The starting design was an antibody Fv modelled against a rhodanese domain-containing protein from the Terrabacteria group.

Target sequence: MKSISIKDYNSNMGTLIDIEDAITYNKSHATGAINIPYQKLIYNFKNYLNPNERYYIYCHGGVKSRRAVSILEIYKYDVTQVLL

Starting design: VH: QVQLVQSGAEVKKPGSSVKVSCKASGGRARHRYIGWVRQAPGQGLEWVGSVQFIVGEANYARKFQGRVTITADKSSNIAYMELTSLRFEDTAVYYCARIQFVIKFKFTKNSPIYMDVWGQGTTVTVSS VL: QSALTQPPSASGSPGQSVTISCTGTYNDDDGSNYVSWYQQHAGKVPKLMIFEVSKRPSGVPDRFSGSKSGNTASLTVSGLQAEDEADYYCSSSTNGVNSAVFGGGTKLTVL

The two are predicted to dock like this:
């Protein structure tokens, strides 16, 4: 399972995804992040993600993002957890 | 290696609508966010709005709110900008551009942007 | 409604340096502090020359440099060449989501 620190992330690496609910995301989020709540992502990842693209996934506590990356790697997506 | 290719020139009458397409191709990060910028003859660059391909969320400049609709079809990698109730002053070249974000270590409501790849432009002429 | 102010024109002779100002930038807490610069030759599409105030994309000559002091960003073109004759636009983010604003543009003439 891949992970990096947020300090090592930049926008040329791939899409940054915040997997908190919309209320939490709208209060504040990492610069450049889009919001796909955890349940929506995990149950609909084929609708959101392209297996030829790179994605960087975080949540504010780190637990949901570790689980999400682990699941998506099983389905052969290029995903990396971002640690805050 | 990202390329943005836009639809061809359009001539429209006042009161009608135009829909400009922008196809993104190439690169691993090729279709995250697309912005739209227009330029009237002899004038400067003017922001129209943006859309992101993953969830299709769009944002519009206040001037265009209510007349512009910006969409993205991620299955085709095409973004669209539709402008309705056309006026003579809407005559312009309409550009799409790939949005990049300035990454900061702190959380924010707004993310600074810049445009690193531009489409060739689509000339829209509003004429009687 | 924030605006970025640029001089409408600038000129210099080959080999000289020219600085184009862009006034109306903000601090970085709301995202408006970061400035980008675009070059547009007549009849051509804009090209990114400077991002994040002072960074150059690959392929942009180092005679193009950017800086910022307070609410004013500056683009400096040193070693001026005939091919630098173009319109130059600064851009900054607004407090709207994923939005930008442009300066009015500066026509750079090489004498």
């Amino acid at each position: 399972m891949k992970s990096i620190s947020i300090k090592d992330y930049n926008s040329n690496m791939g899409t940054l995804i915040d997997i908190e609910d919309a209320i939490t995301y709208n209060k504040s989020h990492a610069t450049g992040a889009i919001n796909i709540p955890y349940q929506k992502l995990i149950y609909n990842f084929k609708n959101y993600l392209n297996p030829n693209e790179r994605y960087y996934i975080y949540c504010h506590g780190g637990v949901k993002s570790r689980r999400a990356v682990s699941i998506l790697e099983i389905y052969k997506y290029d995903v990396t957890q971002v640690l805050l | 290696q990202v390329q943005l290719v836009q639809s061809g020139a359009e001539v429209k009458k006042p009161g009608s609508s135009v829909k400009v397409s922008c196809k993104a191709s190439g690169g691993r990060a090729r279709h995250r966010y697309i912005g739209w910028v227009r330029q009237a003859p002899g004038q400067g660059l003017e922001w129209v709005g943006s859309v992101q391909f993953i969830v299709g969320e769009a944002n519009y400049a206040r001037k265009f709110q209510g007349r512009v609709t910006i969409t993205a079809d991620k299955s085709s990698n095409i973004a669209y900008m539709e402008l309705t109730s056309l006026r003579f002053e809407d005559t312009a070249v309409y550009y799409c551009a790939r949005i990049q974000f300035v990454i900061k270590f702190k959380f924010t409501k707004n993310s600074p942007i810049y445009m690193d790849v531009w489409g060739q432009g689509t000339t829209v002429t509003v004429s009687s | 409604q924030s605006a970025l102010t640029q001089p409408p024109s600038a000129s210099g002779s080959p080999g000289q340096s020219v600085t184009i100002s862009c006034t109306g930038t903000y601090n970085d807490d709301d995202g408006s502090n970061y400035v980008s610069w675009y070059q547009q030759h007549a009849g051509k599409v804009p090209k990114l020359m400077i991002f994040e105030v002072s960074k150059r994309p690959s392929g942009v000559p180092d005679r193009f440099s950017g800086s910022k002091s307070g609410n004013t960003a500056s683009l400096t073109v040193s070693g001026l060449q005939a091919e630098d004759e173009a319109d130059y636009y600064c851009s900054s983010s607004t407090n709207g989501v994923n939005s930008a604003v442009f300066g009015g543009g500066t026509k750079l003439t090489v004498l």

Residues are numbered sequentially along each chain, not by an antibody convention. All structures were predictions, and effects on binding were computed from them rather than measured.

The heavy chain made the interface. In CDR-H1, Arg30 formed a salt bridge with target Glu53, Arg32 hydrogen-bonded to the backbone of target Ser11 and Gly14, and Arg28 lay near the like charge of target Arg54. Ile54 and Val55 of CDR-H2 covered a patch around target Ile34 and Tyr48. The long CDR-H3 ran along target residues 6 to 12 and the loop from His29 to Gly32.

The first step, heavy-chain V102L/S111K, reduced predicted binding and was set aside. Ser111 had rested on target Thr31 and hydrogen-bonded to the backbone of target Gly32, while Val102 only grazed Thr31. Larger side chains may have crowded this loop, but the variant could not be placed reliably.

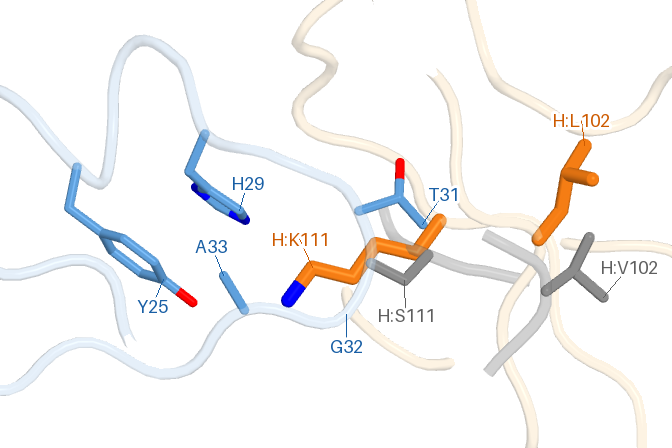
Heavy-chain V102L/S111K near target Thr31 and Gly32, with old side chains in gray, new ones in orange and target residues in blue. In every panel, a dashed line is a polar contact in that particular model; a bond that most other predictions lack is treated as absent in the text.

With heavy-chain I54Y/V55I, the design was again predicted to bind worse, and the start was retained. Ile54 had fitted against target Thr15, Ile34 and Tyr48, with Val55 also on Tyr48. The new binding mode was uncertain, though a tyrosine ring might be too bulky for a space that suited isoleucine.

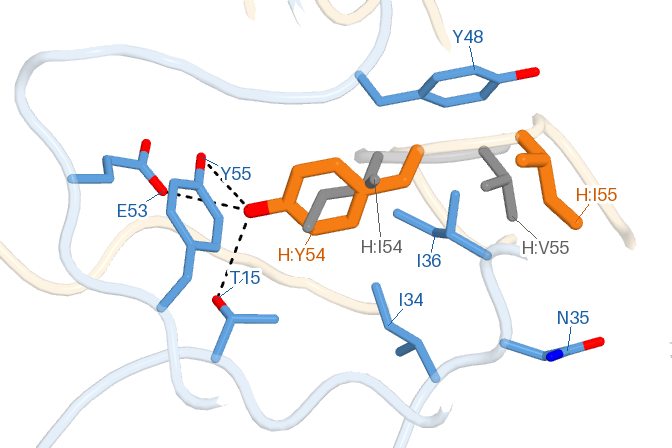
Heavy-chain I54Y/V55I beside target Thr15, Ile34 and Tyr48.

Heavy-chain V55L/F105T improved predicted binding and became the best design so far. Leu55 reached target Ile34 as well as Tyr48, extending the nonpolar contact, and heavy-chain Gln100 settled against target Ser11. Thr105 gave up the phenylalanine's contacts with target Ile6 and Lys7, so that ring was evidently dispensable. Neither change could be credited separately.

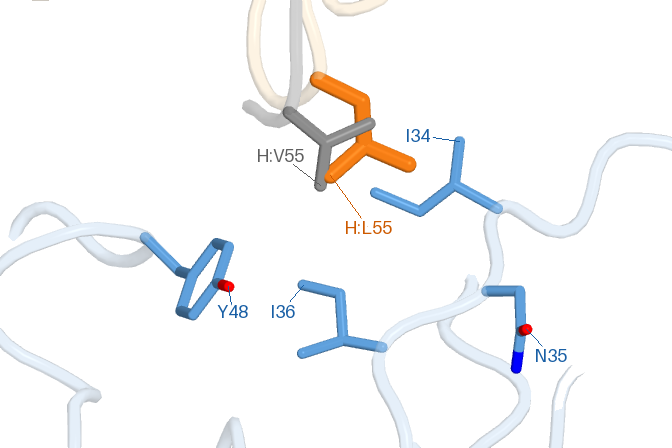
Heavy-chain V55L with target Ile34 and Tyr48.

The modelled interaction got weaker with heavy-chain R98E, which was dropped. Arg98 had only brushed target Asn12, and Glu98 made no lasting contact. However, heavy-chain Arg32 lost its hydrogen bonds to the backbone of target Ser11 and Gly14, suggesting that the charge reversal acted indirectly by unsettling CDR-H1.

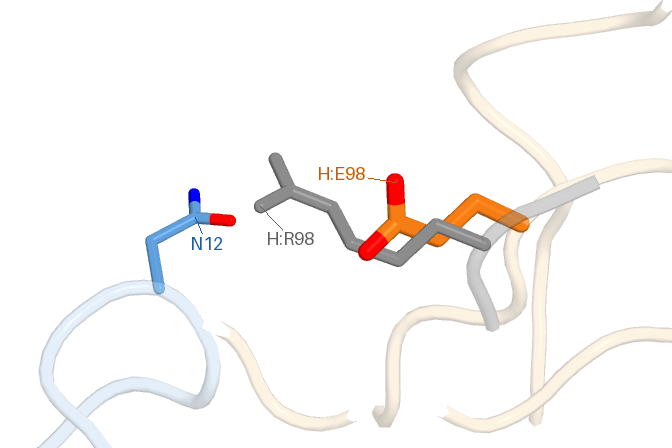
Heavy-chain R98E and target Asn12.

Next came heavy-chain R30Y/I54R, which was expected to be a far weaker binder and was discarded. Arg30 had been at the edge of target Glu53, and Ile54 lay among target Thr15, Ile34, Tyr48 and Tyr55. No dependable complex emerged. Burying a charge in that largely nonpolar patch could be costly, as could removing the positive charge near Glu53.

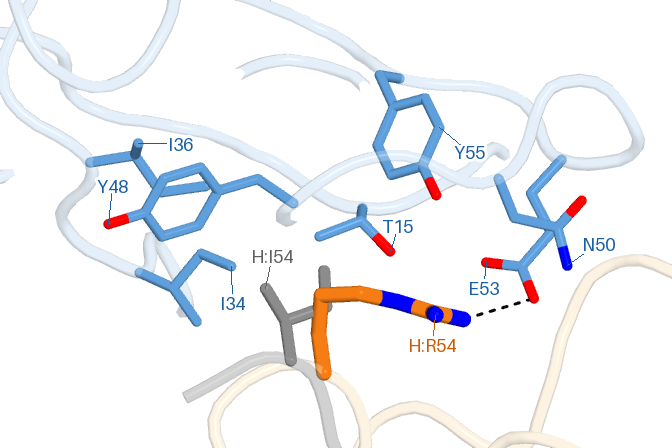
Heavy-chain I54R among target Thr15, Ile34, Tyr48 and Tyr55.

Heavy-chain R32Y/I103V made predicted binding much weaker and was not kept. Arg32 had donated hydrogen bonds to the backbone of target Ser11 and Gly14, and Ile103 had leaned on target Tyr9 and Asn10. The variant's position was unresolved, but tyrosine cannot reproduce arginine's spread of donors, and valine has less reach than isoleucine.

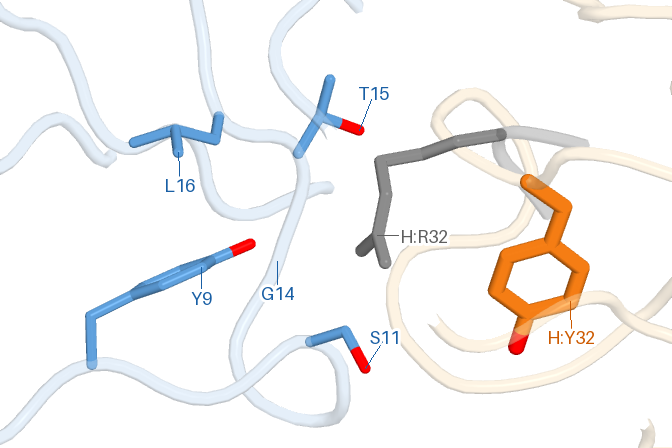
Heavy-chain R32Y near target Ser11 and Gly14, with the variant laid onto the earlier design's pose.

The single change heavy-chain F101L sharply reduced predicted binding and was rejected. Phe101 had lain against target Ser11 and Gly32, with its backbone hydrogen-bonded to Ser11. With leucine, the model found no convincing placement. A flat ring may suit these small target residues better than a branched side chain does.

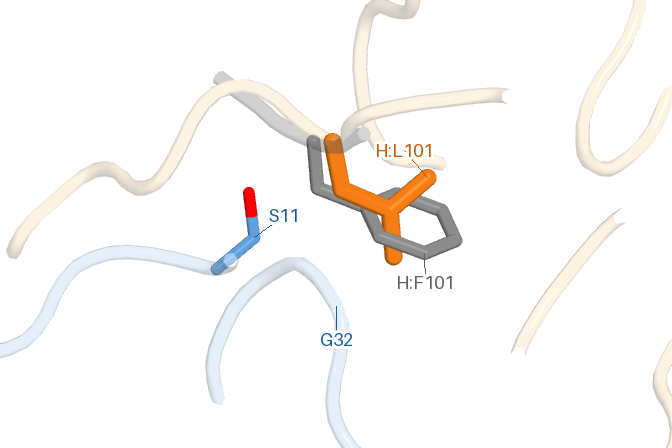
Heavy-chain F101L with target Ser11 and Gly32.

Predicted binding was stronger with heavy-chain A29N/F101H, and both changes were carried forward. His101 kept the backbone bond to target Ser11 and lay against target Thr31 and Gly32, consistent with a preference for a ring here. Position 29 merely traded a light touch on target Asn12 for one on Glu53. Heavy-chain Arg32 and Lys104 lost some contacts, so the source of the gain was unclear.

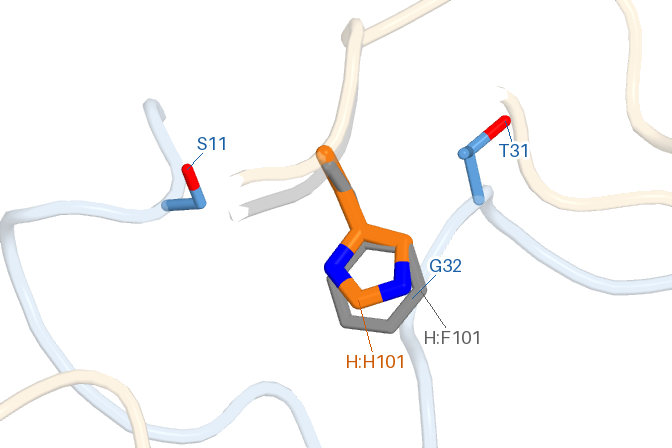
Heavy-chain F101H with target Ser11, Thr31 and Gly32.

Light-chain V97H left predicted binding essentially unchanged, and the best design so far stood. Val97, in CDR-L3, had made no consistent contact, and His97 only skimmed target His29. So peripheral a position probably had little to contribute directly.

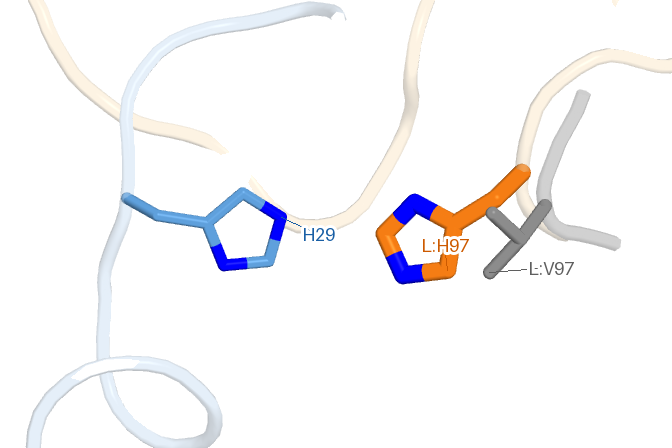
Light-chain V97H and target His29.

After heavy-chain L55V/V102P, the modelled interaction was about as strong as before, and the pair was not adopted. Val55 kept target Tyr48 but exchanged Ile34 for Ile36. Pro102, where valine had only brushed target Thr31, made a backbone hydrogen bond to target Ser11, and other CDR-H3 residues gained backbone bonds too. Heavy-chain Gln100 meanwhile lost its bonds to target Ser11 and Asn12, so gains and losses may have cancelled.

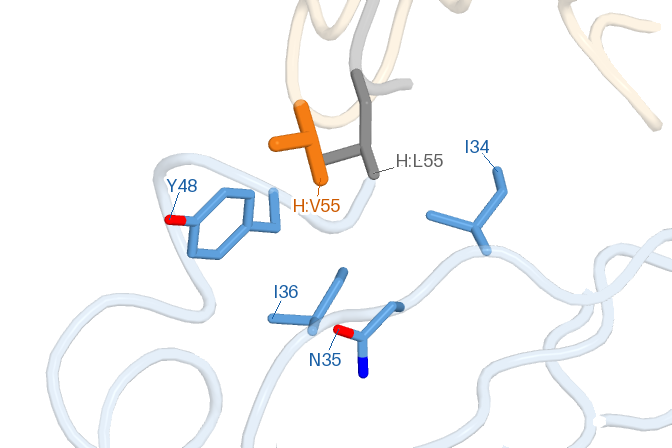
Heavy-chain L55V beside target Ile34, Ile36 and Tyr48.

The design carrying heavy-chain R28Y/N29A was predicted to bind worse and was set aside. Arg28 had hydrogen-bonded to the backbone of target Asn52, whereas Tyr28 simply rested on target Arg54. Ala29 returned to its slight contact with target Asn12, and heavy-chain His101 lost its backbone bond to target Ser11. The added aromatic contact apparently did not repay the lost polar ones.

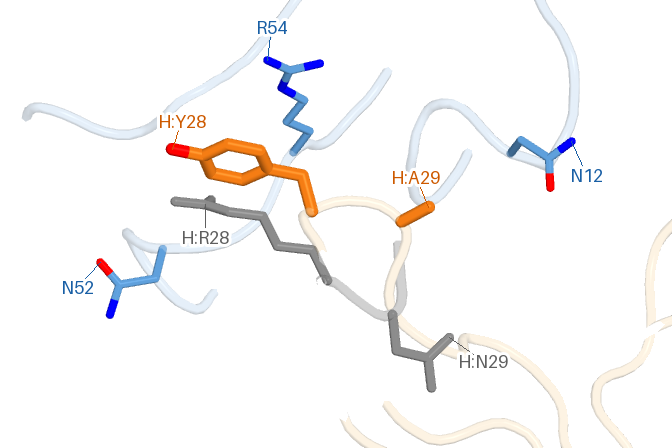
Heavy-chain R28Y/N29A with target Asn12, Asn52 and Arg54.

Heavy-chain F107N strengthened the modelled interaction, giving a new best design so far. Phe107 had contacted target Ser28, His29, Ala30, Tyr58 and Leu84, while Asn107 only grazed target Lys27 and Ser28. Elsewhere, heavy-chain Val102 and Lys104 gained backbone hydrogen bonds to target Thr31, and heavy-chain Ile103 reached target Ile6. Removing the ring may have let CDR-H3 settle more favorably, a reminder that a residue with many contacts can still be a liability.

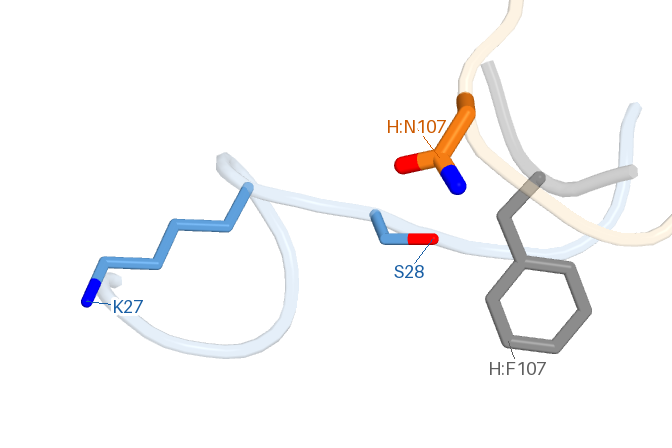
Heavy-chain F107N near target Lys27 and Ser28, with the old binder laid onto the new pose.

Predicted binding fell steeply with heavy-chain R30D/Q52Y, and the pair was discarded. Arg30 had held target Glu53 through a salt bridge and a backbone hydrogen bond, and Gln52 had sat against target Ile34. The new complex was too uncertain to read. Aspartate would be expected to repel Glu53, and tyrosine might also have crowded Ile34.

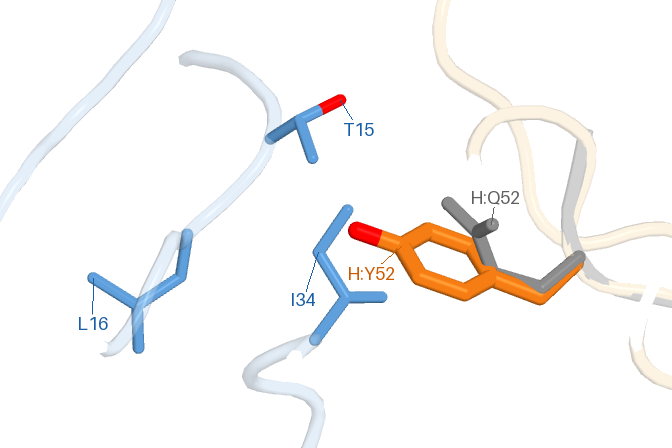
Heavy-chain Q52Y near target Thr15, Leu16 and Ile34, with the variant laid onto the earlier design's pose.

Heavy-chain R28N/I103F was predicted to bind far worse and was dropped. By now Arg28 formed a salt bridge with target Asp78 and bonded to the backbone of target Asn52 and Arg54, while Ile103 fitted against target Ile6 and Tyr9. No trustworthy arrangement was found. Asparagine lacks the charge for that bridge, and phenylalanine may have overfilled the isoleucine's site.

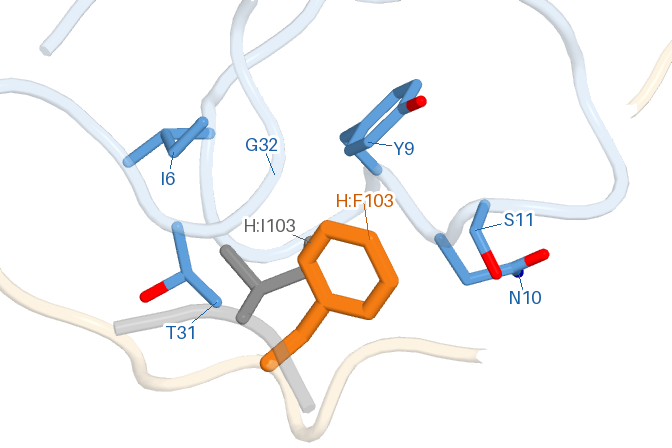
Heavy-chain I103F with target Ile6, Tyr9 and Ser11.

The changes heavy-chain K104S/T105G weakened predicted binding and were not retained. Lys104 had lain along target Thr31, bonding to it through the backbone, and Thr105 had touched target Ile6. Neither replacement stayed in contact, and heavy-chain Val102 and Ile103 also let go of Thr31 and Ile6, respectively. Smaller residues, especially glycine, may have made the loop too flexible to hold its backbone in place.

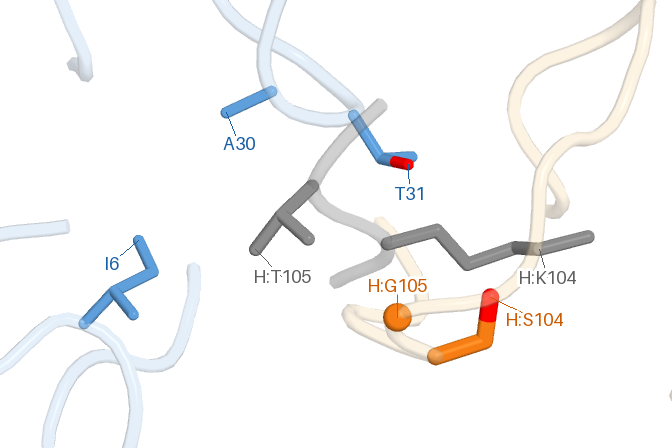
Heavy-chain K104S/T105G with target Ile6, Ala30 and Thr31.

Heavy-chain L55V together with light-chain V97H improved predicted binding, and both were kept. Val55 retained target Ile34 but no longer reached Tyr48, and position 97 stayed off the target. Heavy-chain Thr108 gained contact with target Thr31, while heavy-chain Tyr33 and Arg98 lost hydrogen bonds. These contacts did not explain the gain. Both changes had appeared earlier in steps with no net effect, so their value seemed to depend on context.

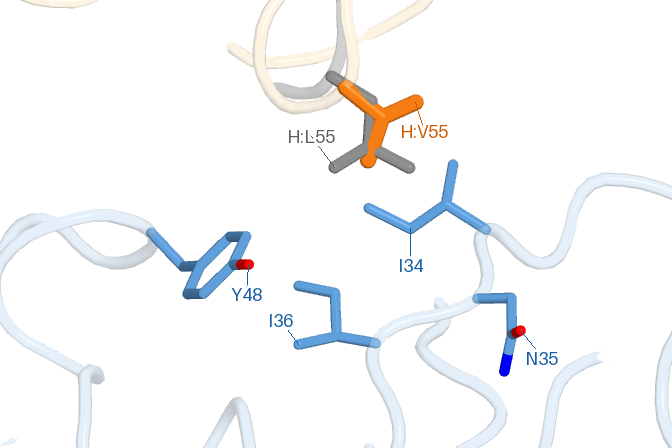
Heavy-chain L55V near target Ile34 and Tyr48.

With heavy-chain R30Q/Q100D, the design was expected to be a much weaker binder, and it was rejected. Gln30 lost both of the arginine's links to target Glu53. Asp100 still hydrogen-bonded to target Ser11 but lost its close fit there and its hold on target Asn12, as might be expected of a shorter side chain with no donor. Heavy-chain Arg28 also came away from target Glu53 and Asp78, suggesting a wider loosening of CDR-H1.

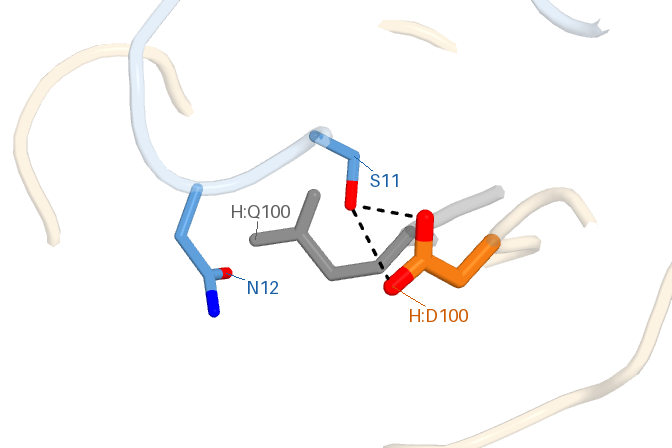
Heavy-chain Q100D with target Ser11 and Asn12.

Heavy-chain R28E/N29K reduced predicted binding and was not adopted. Glu28 turned the like-charge encounter with target Arg54 into a salt bridge, but gave up the bridge to target Asp78. Asn29 had come to hydrogen-bond to the backbone of target Ser11 and Asn12, whereas Lys29 only brushed target Glu53. Heavy-chain Arg30 lost its salt bridge as well. Repairing an apparent charge clash seemed to be worth less than the surrounding network.

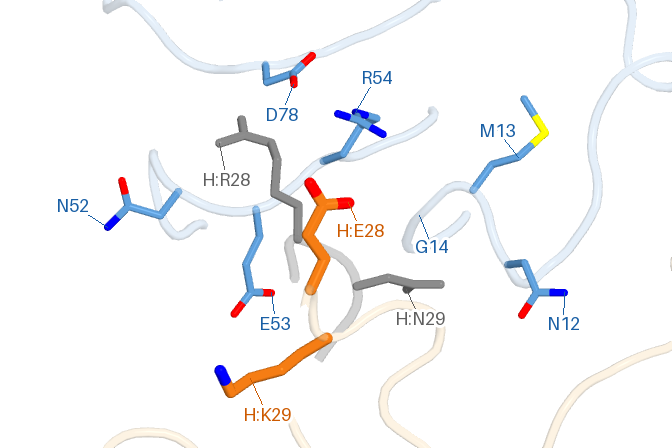
Heavy-chain R28E/N29K with target Asn12, Glu53, Arg54 and Asp78.

The best design overall carried heavy-chain A29N/F101H/F105T/F107N and light-chain V97H, with heavy-chain position 55 back at valine. Its interface was modelled with confidence, and it was predicted to bind far better than the start.

Final design: VH: QVQLVQSGAEVKKPGSSVKVSCKASGGRNRHRYIGWVRQAPGQGLEWVGSVQFIVGEANYARKFQGRVTITADKSSNIAYMELTSLRFEDTAVYYCARIQHVIKTKNTKNSPIYMDVWGQGTTVTVSS VL: QSALTQPPSASGSPGQSVTISCTGTYNDDDGSNYVSWYQQHAGKVPKLMIFEVSKRPSGVPDRFSGSKSGNTASLTVSGLQAEDEADYYCSSSTNGHNSAVFGGGTKLTVL

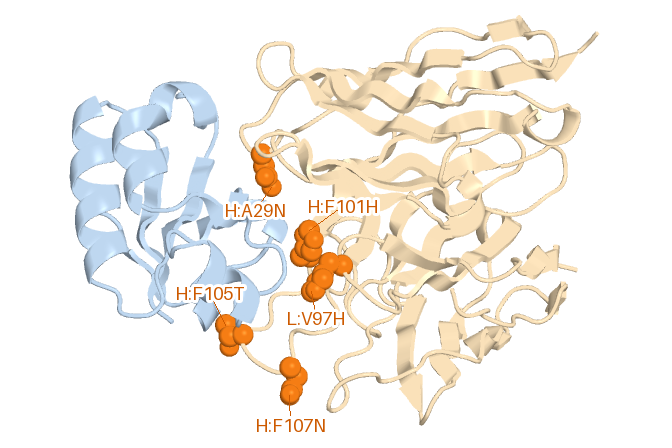
The final complex, with the target in pale blue, the binder in pale orange and side chains that differ from the start as orange spheres.

Against this target, the predictions favored a polar, positively charged CDR-H1. Heavy-chain Arg28 and Arg30 paired with target Asp78 and Glu53, while heavy-chain Asn29 and Arg32 supplied donors to the target backbone around Ser11 to Gly14. On the patch at target Ile34 and Tyr48, they favored moderate aliphatic side chains: isoleucine at heavy-chain 54, and valine or leucine at 55.

In CDR-H3, they favored glutamine at 100 for target Ser11 and Asn12, a flat ring at 101 over target Gly32, and isoleucine at 103 against target Ile6 and Tyr9. Backbone bonds from heavy-chain 102 and 104 to target Thr31 accompanied small polar residues at 105 and 107 in place of phenylalanine.

The changes to avoid were replacing the CDR-H1 arginines, putting bulk or charge at heavy-chain 54, and trimming heavy-chain 104 and 105 together, although these lessons came from paired changes. The clearest evidence came from single heavy-chain changes, where predicted binding was weaker with glutamate at 98, much weaker with leucine at 101, and stronger with asparagine at 107.